How does a small protein grip a surface that is oily in one stretch and charged in the next? The target here is a DinB family protein from Hymenobacter. Its site pairs helices rich in leucine and phenylalanine with a loop and strands that expose arginine, histidine, proline and bare backbone. A binder must bury oily surface without stranding charges or leaving polar groups unsatisfied. The binder is a 64-residue minibinder, and each variant below is compared with the running best. Every structure, contact and binding effect described here is computed; none has been measured in a laboratory.

Target sequence: MNHRLHLKFEQLERATERLLASAEALGADKTKAPAAGQWSAVQVVHHLLFIEGNIVQYVQKKMQSEELLPKISLFTRLRVQFVRLLLRLPGLKFKAPRGVATLTDTGEVPTLPEMRKTWEASRRQLERLLNEFPSRQLNRAVFPHPRSGRITIYQVMEHLVDHLLHHQQQMSRITKALRPAGAVRTADAQA

Starting binder sequence: SLALFKRAVRERPALRAFVEHVLSQPEMGDGAGAFDEEKYDFEYYDAMFREAMRDLIEAIRENA

Folding the sequences together gives this model.
């Protein structure tokens, strides 16, 4: 595996375990939305698993061809980094994207053990994809990112990590909002 | 500074248009709108970014 891809893959694995551990720590509360219209912990996990699975599948299909993919410009690299920073900024709000229809609080999601098992299998697929990734394609446009444009496998990995870290913040808020009755007195004293 | 950037986004049309465009797009990999690279107007998107960067550079120069 390319060294830069390996570092990102290990970061992704650590971020994923932290997220799953946070959801598991909620026990029975892992299926509970903290407020109407908000996701439960298991819905957050399902979203991340679904998105990553789609990305891995797209890249796998793209890499089935031996055709040399298009180059990306330095300008594209700057845009990607600008978009990454933009998406981290607080106070920039808009409507939820319409493309996430399976992420309602009314949909059935797999159990957390089922999703952990599925995610472990998906990660072995991603690891194999990265180990076998042709050196000539590393700096080529492998994925059409709707917010950043045409991006490389490096930038796909950056996005996967950013996405996990973004939703880890959401998971922390869910955990705080659903603290057990004993913890409620502690939270009140802090307020 | 973050405050100057947020002000520039509010006040400068091209920078605001690009930010709003980015934030309105589906998440990468959501699958529901099956992103079709051949149908996506990358040239228009590149032009939006260029105009946004011009606005940002001007905002920086005016507050230097």
């Amino acid at each position: 595996m390319n060294h830069r891809l390996h570092l990102k893959f290990e970061q992704l694995e650590r971020a994923t375990e932290r997220l799953l551990a946070s959801a598991e720590a909620l026990g029975a509360d892992k299926t509970k939305a903290p407020a109407a219209g908000q996701w439960s912990a298991v819905q957050v996990v399902h979203h991340l698993l679904f998105i990553e699975g789609n990305i891995v599948q797209y890249v796998q299909k793209k890499m089935q061809s031996e055709e040399l993919l298009p180059k990306i410009s330095l300008f594209t690299r700057l845009r990607v980094q600008f978009v990454r920073l933009l998406l981290r900024l607080p106070g920039l709000k808009f409507k939820a994207p319409r493309g996430v229809a399976t992420l309602t609080d009314t949909g059935e999601v797999p159990t957390l053990p089922e999703m952990r098992k599925t995610w472990e299998a998906s990660r072995r697929q991603l690891e194999r994809l990265l180990n076998e990734f042709p050196s000539r394609q590393l700096n080529r446009a492998v994925f059409p990112h709707p917010r950043s444009g045409r991006i490389t496998i490096y930038q796909v990995m950056e996005h996967l990590v950013d996405h996990l870290l973004h939703h880890q913040q959401q998971m922390s808020r869910i955990t705080k909002a659903l603290r057990p009755a004993g913890a409620v007195r502690t939270a009140d004293a802090q307020a | 500074s973050l405050a100057l950037f947020k002000r520039a986004v509010r006040e400068r049309p091209a920078l605001r248009a690009f930010v709003e465009h980015v934030l309105s797009q589906p998440e990468m990999g959501d699958g529901a709108g099956a992103f079709d690279e051949e149908k996506y107007d990358f040239e228009y998107y590149d032009a939006m970014f260029r105009e946004a960067m011009r606005d940002l550079i001007e905002a920086i120069r005016e507050n230097a």

What does F5Y + K6F do on binder helix 1?

Prediction: this variant is expected to reduce affinity, so the starting design remains the running best. Binder Phe5 packs against target Phe82, Leu86 and Leu89, whereas Tyr5 keeps only Leu89. The Lys6 side chain hydrogen-bonds to the backbone of target Pro90; Phe6 gives that up and packs on Gly91 and Leu92. The added hydroxyl of Tyr5 probably suits this oily patch poorly, though the pair is not separated.

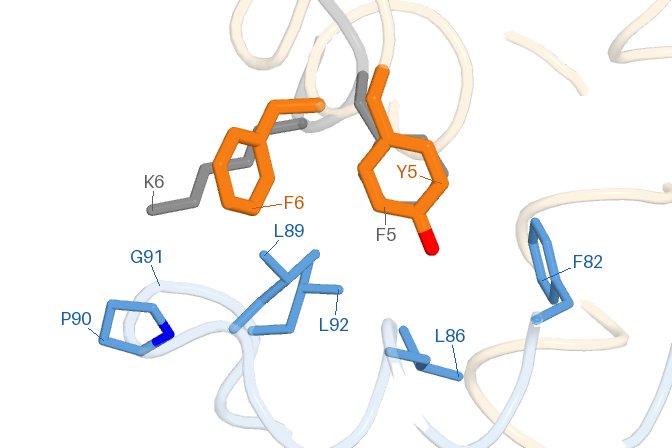
F5Y + K6F, with the old side chains in gray, the new ones in orange and target residues in blue, including Phe82, Leu86 and Leu89. Only one of the repeated predictions is pictured each time, with dashes for its possible hydrogen bonds; the text counts only contacts that most of the models share.

What does M28A + A34Y do in the loop between binder helices 2 and 3?

Prediction: the variant is favored by the calculation, and both substitutions enter the running best. Met28 reaches seven target residues, among them Ile55, Phe143, His145 and His159. Ala28 keeps Phe143, His145, Pro146 and His159 but loses the rest. Position 34 has no steady target contact before or after. The contacts therefore do not explain the gain.

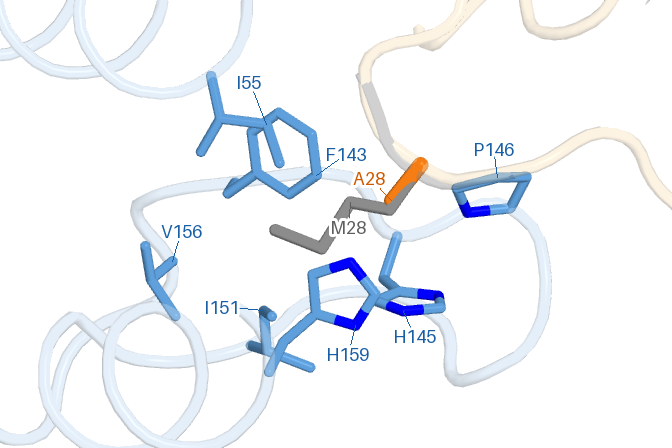
M28A, shown with target residues including Ile55, Phe143, His145, Pro146 and His159.

What does F18M + A28R do, one substitution on helix 2 and one in the following loop?

Prediction: predicted affinity falls, and the running best stands. Binder Phe18 packs on target Arg79, Phe82 and Val83, while Met18 keeps only Arg79. Arg28 has no steady target contact, and neighboring Gln25 and Pro26 lose their packing on target Pro146. A long, charged side chain is probably a poor replacement for small, neutral Ala28, but Met18 may share the blame.

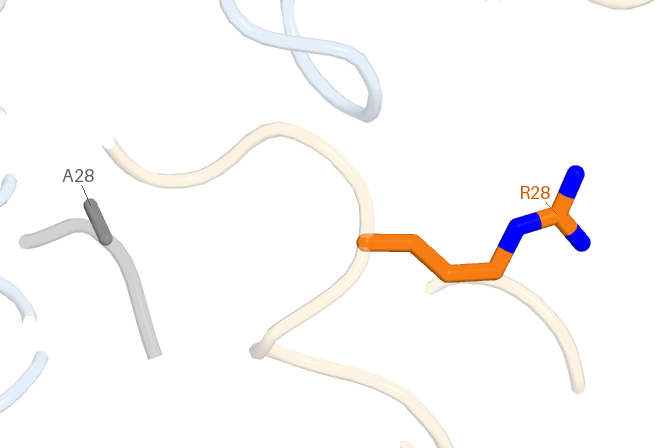
A28R, with the old binder laid onto the new pose; no target residue is close enough to be drawn.

What does Q25R + Y40L do at two loop positions?

Prediction: predicted affinity is essentially unchanged, so the running best is kept as it is. The backbone of residue 25 hydrogen-bonds to target Arg147 in both designs. The Arg25 side chain adds a hydrogen bond to the backbone of Pro146 and packing on Arg147. Tyr40 has only slight contact with Pro146 and Gly149, and Leu40 has none that is steady. Binder Glu37 also loses a salt bridge with target Lys62, so gains and losses may offset.

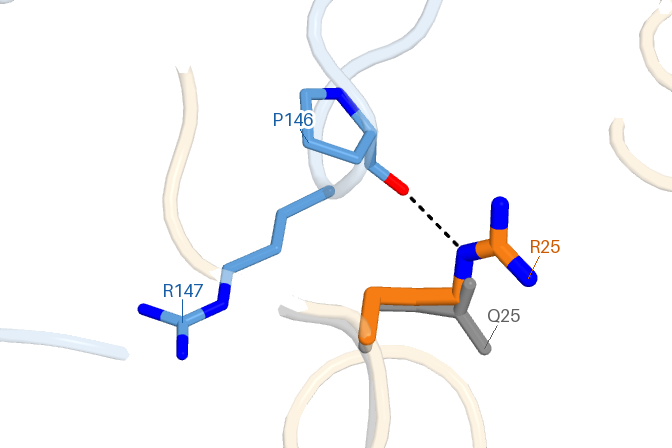
Q25R, shown with target residues Pro146 and Arg147.

What does L2W + F42M do, with one substitution on helix 1 and the other on helix 3?

Prediction: the variant is expected to enhance affinity, and both substitutions join the running best. Leu2 packs on target Leu89; Trp2 covers Leu89 and Leu92. Met42 keeps the contacts of Phe42 with target Gly149 and Arg150. Elsewhere, binder Tyr34 now packs on target Tyr58 and Phe143. The broader nonpolar surface of tryptophan plausibly suits the leucines, although the pair is scored together.

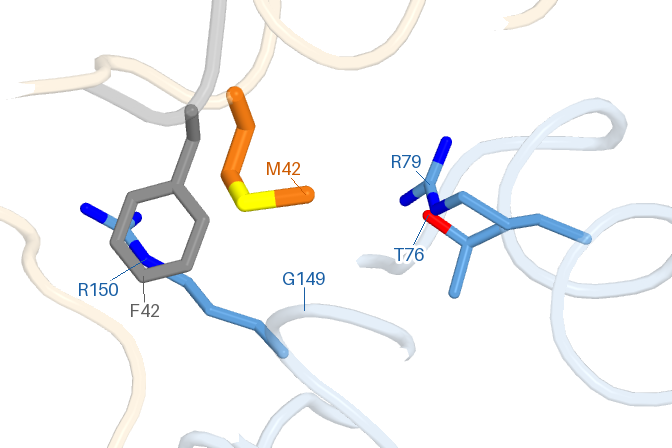
F42M, shown with target residues Thr76, Arg79, Gly149 and Arg150.

What does L23Q + Q25M do where helix 2 runs into the loop?

Prediction: predicted affinity falls sharply, and neither substitution is kept. Leu23 packs on target Leu92 and Phe94. The Gln23 side chain instead hydrogen-bonds to the backbone of Leu92 and packs on Lys93. Met25 retains packing on Pro146 and the backbone hydrogen bond to Arg147, but loses Gln25's packing on Arg147. Nonpolar methionine may be a poorer neighbor for that charged residue, yet this alone hardly accounts for so large a drop.

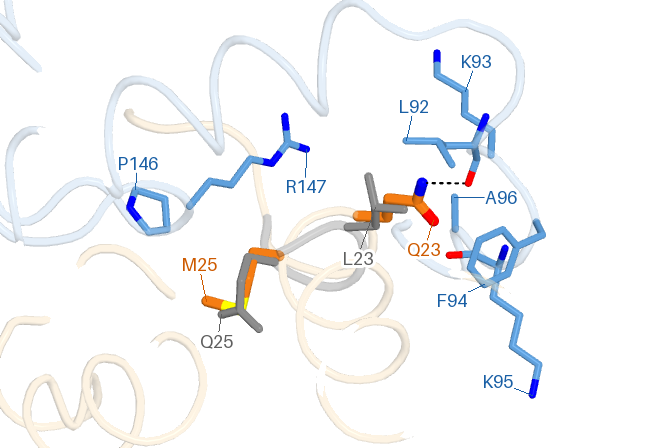
L23Q + Q25M, shown with target residues including Leu92, Lys93, Phe94, Pro146 and Arg147.

What does Q25M + D36S do, now with both substitutions in the loop?

Prediction: the variant is disfavored by the calculation, leaving the running best unchanged. Met25 again loses the packing of Gln25 on target Arg147 while keeping Pro146 and the backbone hydrogen bond. Residue 36 has no steady target contact as aspartate or as serine. On helix 3, binder Asp46 loses a hydrogen bond to target Ser73. The result fits a preference for a polar side chain at position 25, but D36S cannot be ruled out as a cause.

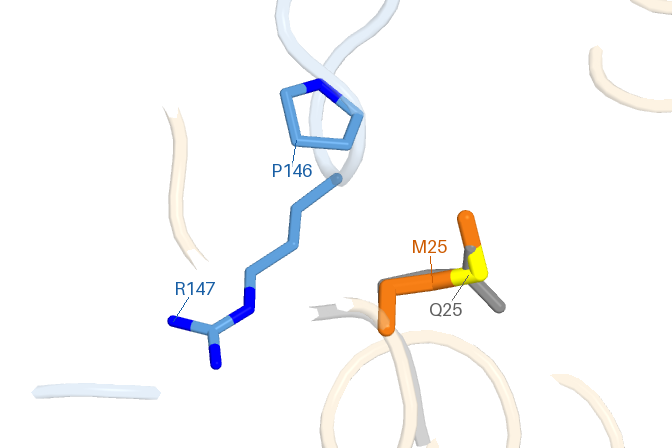
Q25M, shown with target residues Pro146 and Arg147.

What does V19L + E37L do, on helix 2 and in the loop before helix 3?

Prediction: this variant is strongly disfavored by the calculation, and the running best stays. Val19 packs on target Phe82 and Leu86; Leu19 exchanges Phe82 for Leu92. Glu37 forms a salt bridge with target Arg150. Leu37 instead packs on six residues, including Lys62, Phe143, Pro144 and Arg150. Extra packing apparently does not repay the lost charge pairing, if position 37 drives the result.

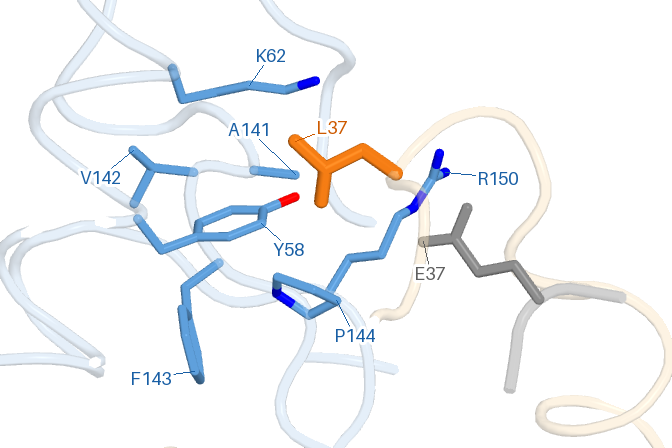
E37L, with the old binder laid onto the new pose and target residues including Lys62, Phe143, Pro144 and Arg150.

What does W2M + M42Y do at the ends of helices 1 and 3 that face the target?

Prediction: the variant is expected to reduce affinity, and the running best keeps Trp2 and Met42. Trp2 packs on target Leu89 and Leu92, but Met2 holds only Leu89. Tyr42 keeps Gly149 and Arg150 and adds Pro144. Meanwhile, binder Glu37 loses its salt bridge with target Arg150. The smaller surface of methionine at position 2 is one likely reason, not an isolated one.

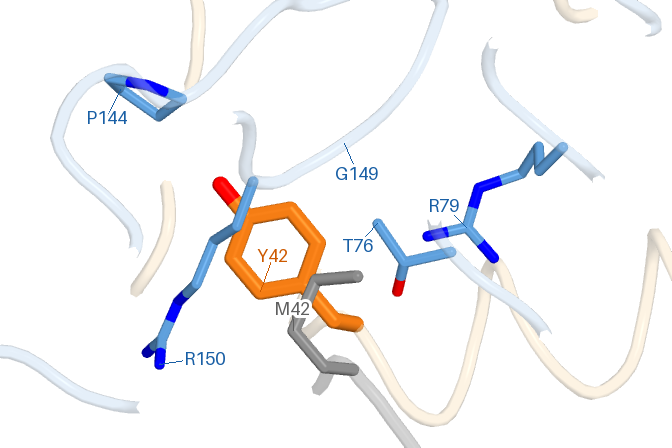
M42Y, shown with target residues including Arg79, Pro144, Gly149 and Arg150.

What does K6Y + L23Q do on helices 1 and 2?

Prediction: predicted affinity rises, and both substitutions are carried forward. Lys6 has only slight contact with target Gly91. Tyr6 packs on Leu89, Gly91 and Leu92, and its side chain hydrogen-bonds to the backbone of Gly91. Leu23 packs on Leu92 and Phe94; Gln23 keeps Phe94, its side chain hydrogen-bonds to the backbone of Lys93, and its own backbone pairs with that of Lys95. Tyrosine probably suits a site offering both oily surface and polar backbone. L23Q loses beside Q25M but gains here, so its effect may depend on its partner.

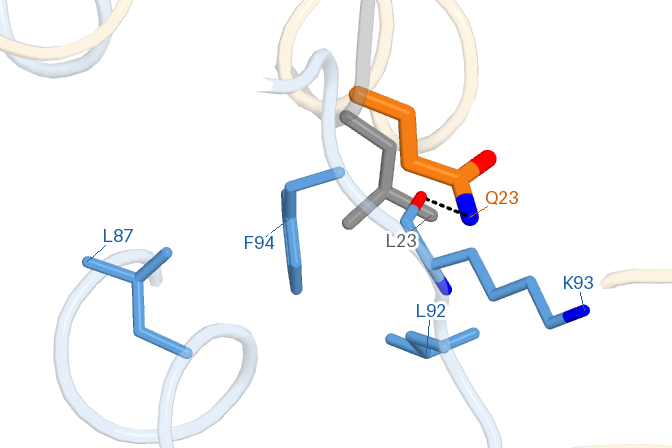
L23Q, shown with target residues Leu87, Leu92, Lys93 and Phe94.

What does G33W + Y34K do in the loop?

Prediction: predicted affinity falls, and the running best is unchanged. Gly33 lightly touches target Phe143, Pro144 and Pro146, while Trp33 packs on Phe143 and Pro146. Tyr34 packs on Tyr58, Phe143 and Pro144; Lys34 has no steady contact. Binder Glu37 also loses its salt bridge with target Arg150. Lysine lacks the aromatic ring that probably suits Tyr58 and Phe143, though Trp33 may contribute.

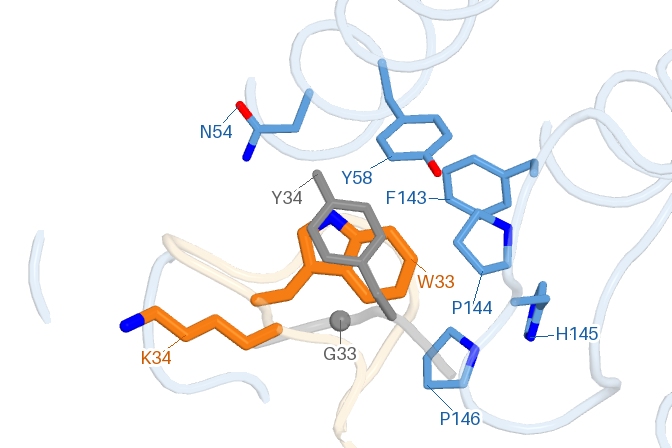
G33W + Y34K, shown with target residues including Tyr58, Phe143, Pro144 and Pro146.

What does V22D + Q23V do at neighboring positions on helix 2?

Prediction: the variant is expected to reduce affinity by a large margin, and it is not kept. Val22 packs on target Val83, Leu86, Phe94 and Arg147, and its backbone hydrogen-bonds to Arg147. Asp22 only grazes Lys95 and Pro97. Val23 packs on Pro146 and Arg147 but loses the hydrogen bonds of Gln23 with Lys93 and Lys95. A charged aspartate probably fits badly among oily side chains; the whole pose also shifts, blurring the separate effects.

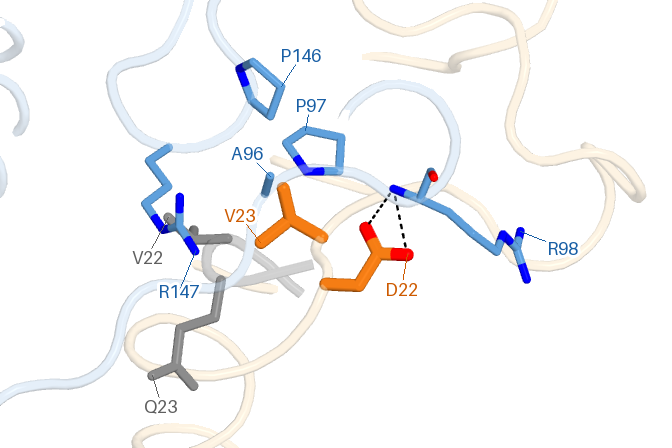
V22D + Q23V, with the old binder laid onto the new pose and target residues including Pro97, Pro146 and Arg147.

What does M42R + M53R do along helix 3?

Prediction: the variant is disfavored by the calculation, so both methionines stay. Met42 packs on target Arg150, but Arg42 has no steady target contact. Met53 packs on Phe82, while Arg53 only brushes Phe75 and Leu78. Placing a positive charge near Arg150 is plausibly unfavorable, though either substitution could matter.

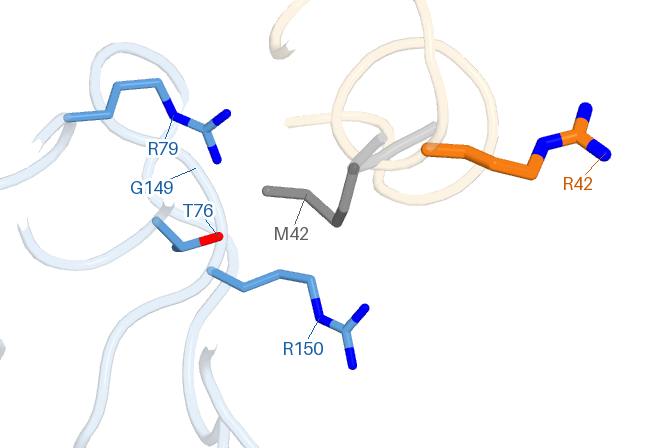
M42R, shown with target residues Thr76, Arg79, Gly149 and Arg150.

What does D30N + F35L do in the loop?

Prediction: predicted affinity falls, and the running best retains Asp30 and Phe35. The Asp30 side chain hydrogen-bonds to the backbone of target Arg98, and the residue packs on Ile51, Pro97 and Arg98. Asn30 loses that bond and Pro97. Leu35 keeps the backbone pairing with Pro144 but loses Phe35's packing on Pro144, Pro146 and Gly149. Leucine's smaller surface may be part of the cost.

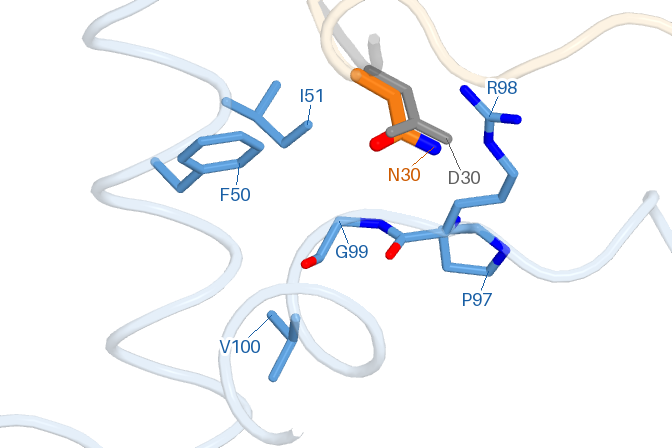
D30N, shown with target residues including Ile51, Pro97 and Arg98.

What does E37Q + D46E do, in the loop and on helix 3?

Prediction: predicted affinity drops steeply, and the running best stands. Gln37 packs on target Pro144 and Arg150 but cannot replace Glu37's salt bridge with Arg150. Glu46 keeps Asp46's salt bridge with Arg79, yet loses its hydrogen bond to Ser73 and packing on Phe75. The missing negative charge at position 37 is a plausible cause, with the change at 46 a possible second.

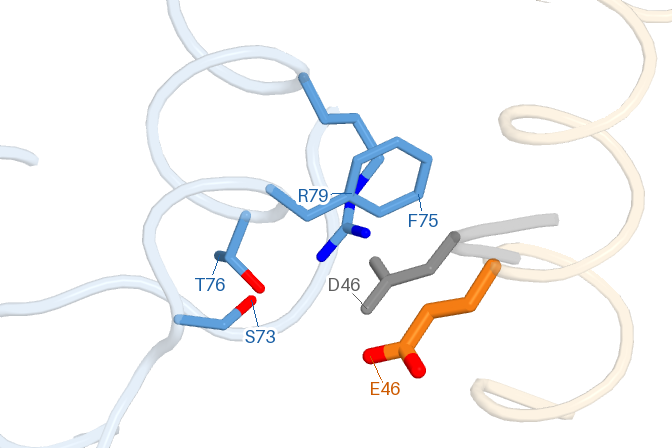
D46E, shown with target residues Ser73, Phe75, Thr76 and Arg79.

What does E37R + M53F do at the same loop position and farther along helix 3?

Prediction: the variant is expected to reduce affinity, and Glu37 and Met53 remain. Arg37 has no steady target contact, and the salt bridge with Arg150 is gone. Phe53 trades Met53's packing on target Phe82 for Phe75. Like charges at binder position 37 and target Arg150 probably repel, although M53F is not tested alone.

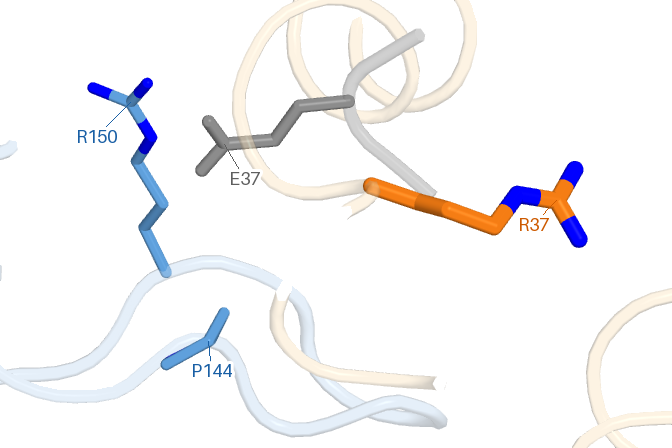
E37R, shown with target residues Pro144 and Arg150.

What does G33A + R50N do, in the loop and on helix 3?

Prediction: the variant is strongly disfavored by the calculation, and neither substitution is adopted. Gly33's light touches on target Phe143, Pro144 and Pro146 disappear with Ala33. Asn50 still packs on Phe75, as Arg50 does. Farther away, binder Val22 loses Leu86 and Phe94, and Gln23 loses its side-chain hydrogen bond to the backbone of Lys93. The local contacts do not explain so large a fall.

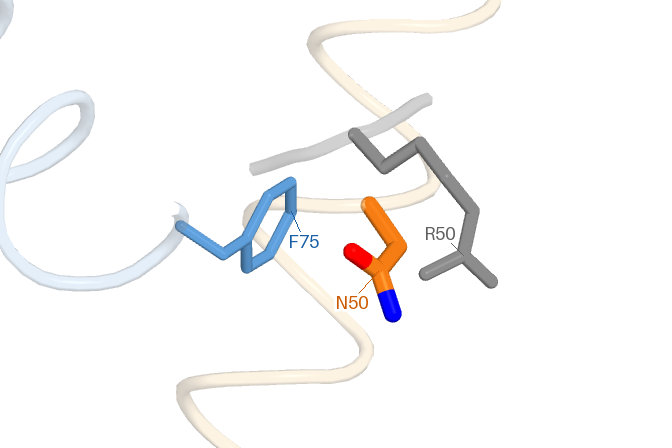
R50N, shown with target residue Phe75.

Which design is the overall best? It is the one carrying L2W, K6Y, L23Q, M28A, A34Y and F42M, and its predicted affinity is far above that of the start.

Best binder sequence: SWALFYRAVRERPALRAFVEHVQSQPEAGDGAGYFDEEKYDMEYYDAMFREAMRDLIEAIRENA

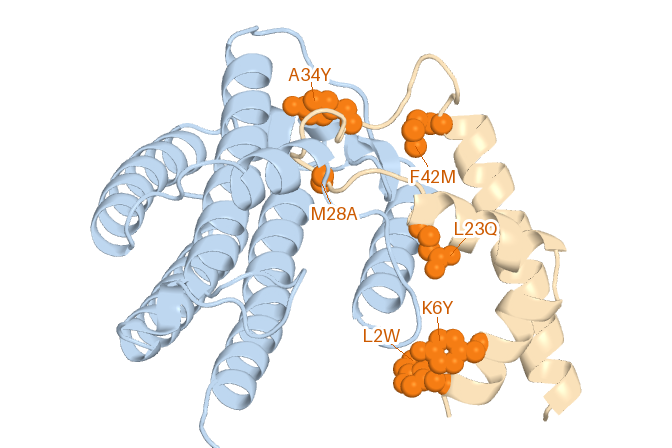
The whole complex, with the target in pale blue, the binder in pale orange and the side chains that differ from the start as orange spheres.

What does this target want from a binder? The predictions favor broad, mostly nonpolar surface on helices 1 and 2: Trp2, Phe5, Tyr6, Phe18 and Val22 together cover the target's stretch from Arg79 to Phe94. Tyr6 adds a polar group that reaches exposed backbone. Gln23 also serves backbone there, though its record is mixed. At position 25, glutamine or arginine appears acceptable, while methionine appears in two losing pairs.

In the loop, the predictions favor small Ala28, aromatic Tyr34 and Phe35, and acidic Asp30. Glu37 has the most consistent case: leucine, glutamine and arginine each appear in a losing variant, and each loses the salt bridge with target Arg150. On helix 3, Asp46 faces target Arg79, and Met42 and Met53 supply modest nonpolar contact.

What should a designer avoid? The predictions advise against a negative charge in the oily patch around Val22, a positive charge at positions 28, 37 or 42, and changes to Gly33, whose importance the contacts leave unclear. Because substitutions are tested in pairs, most of these preferences remain tentative until each is examined alone.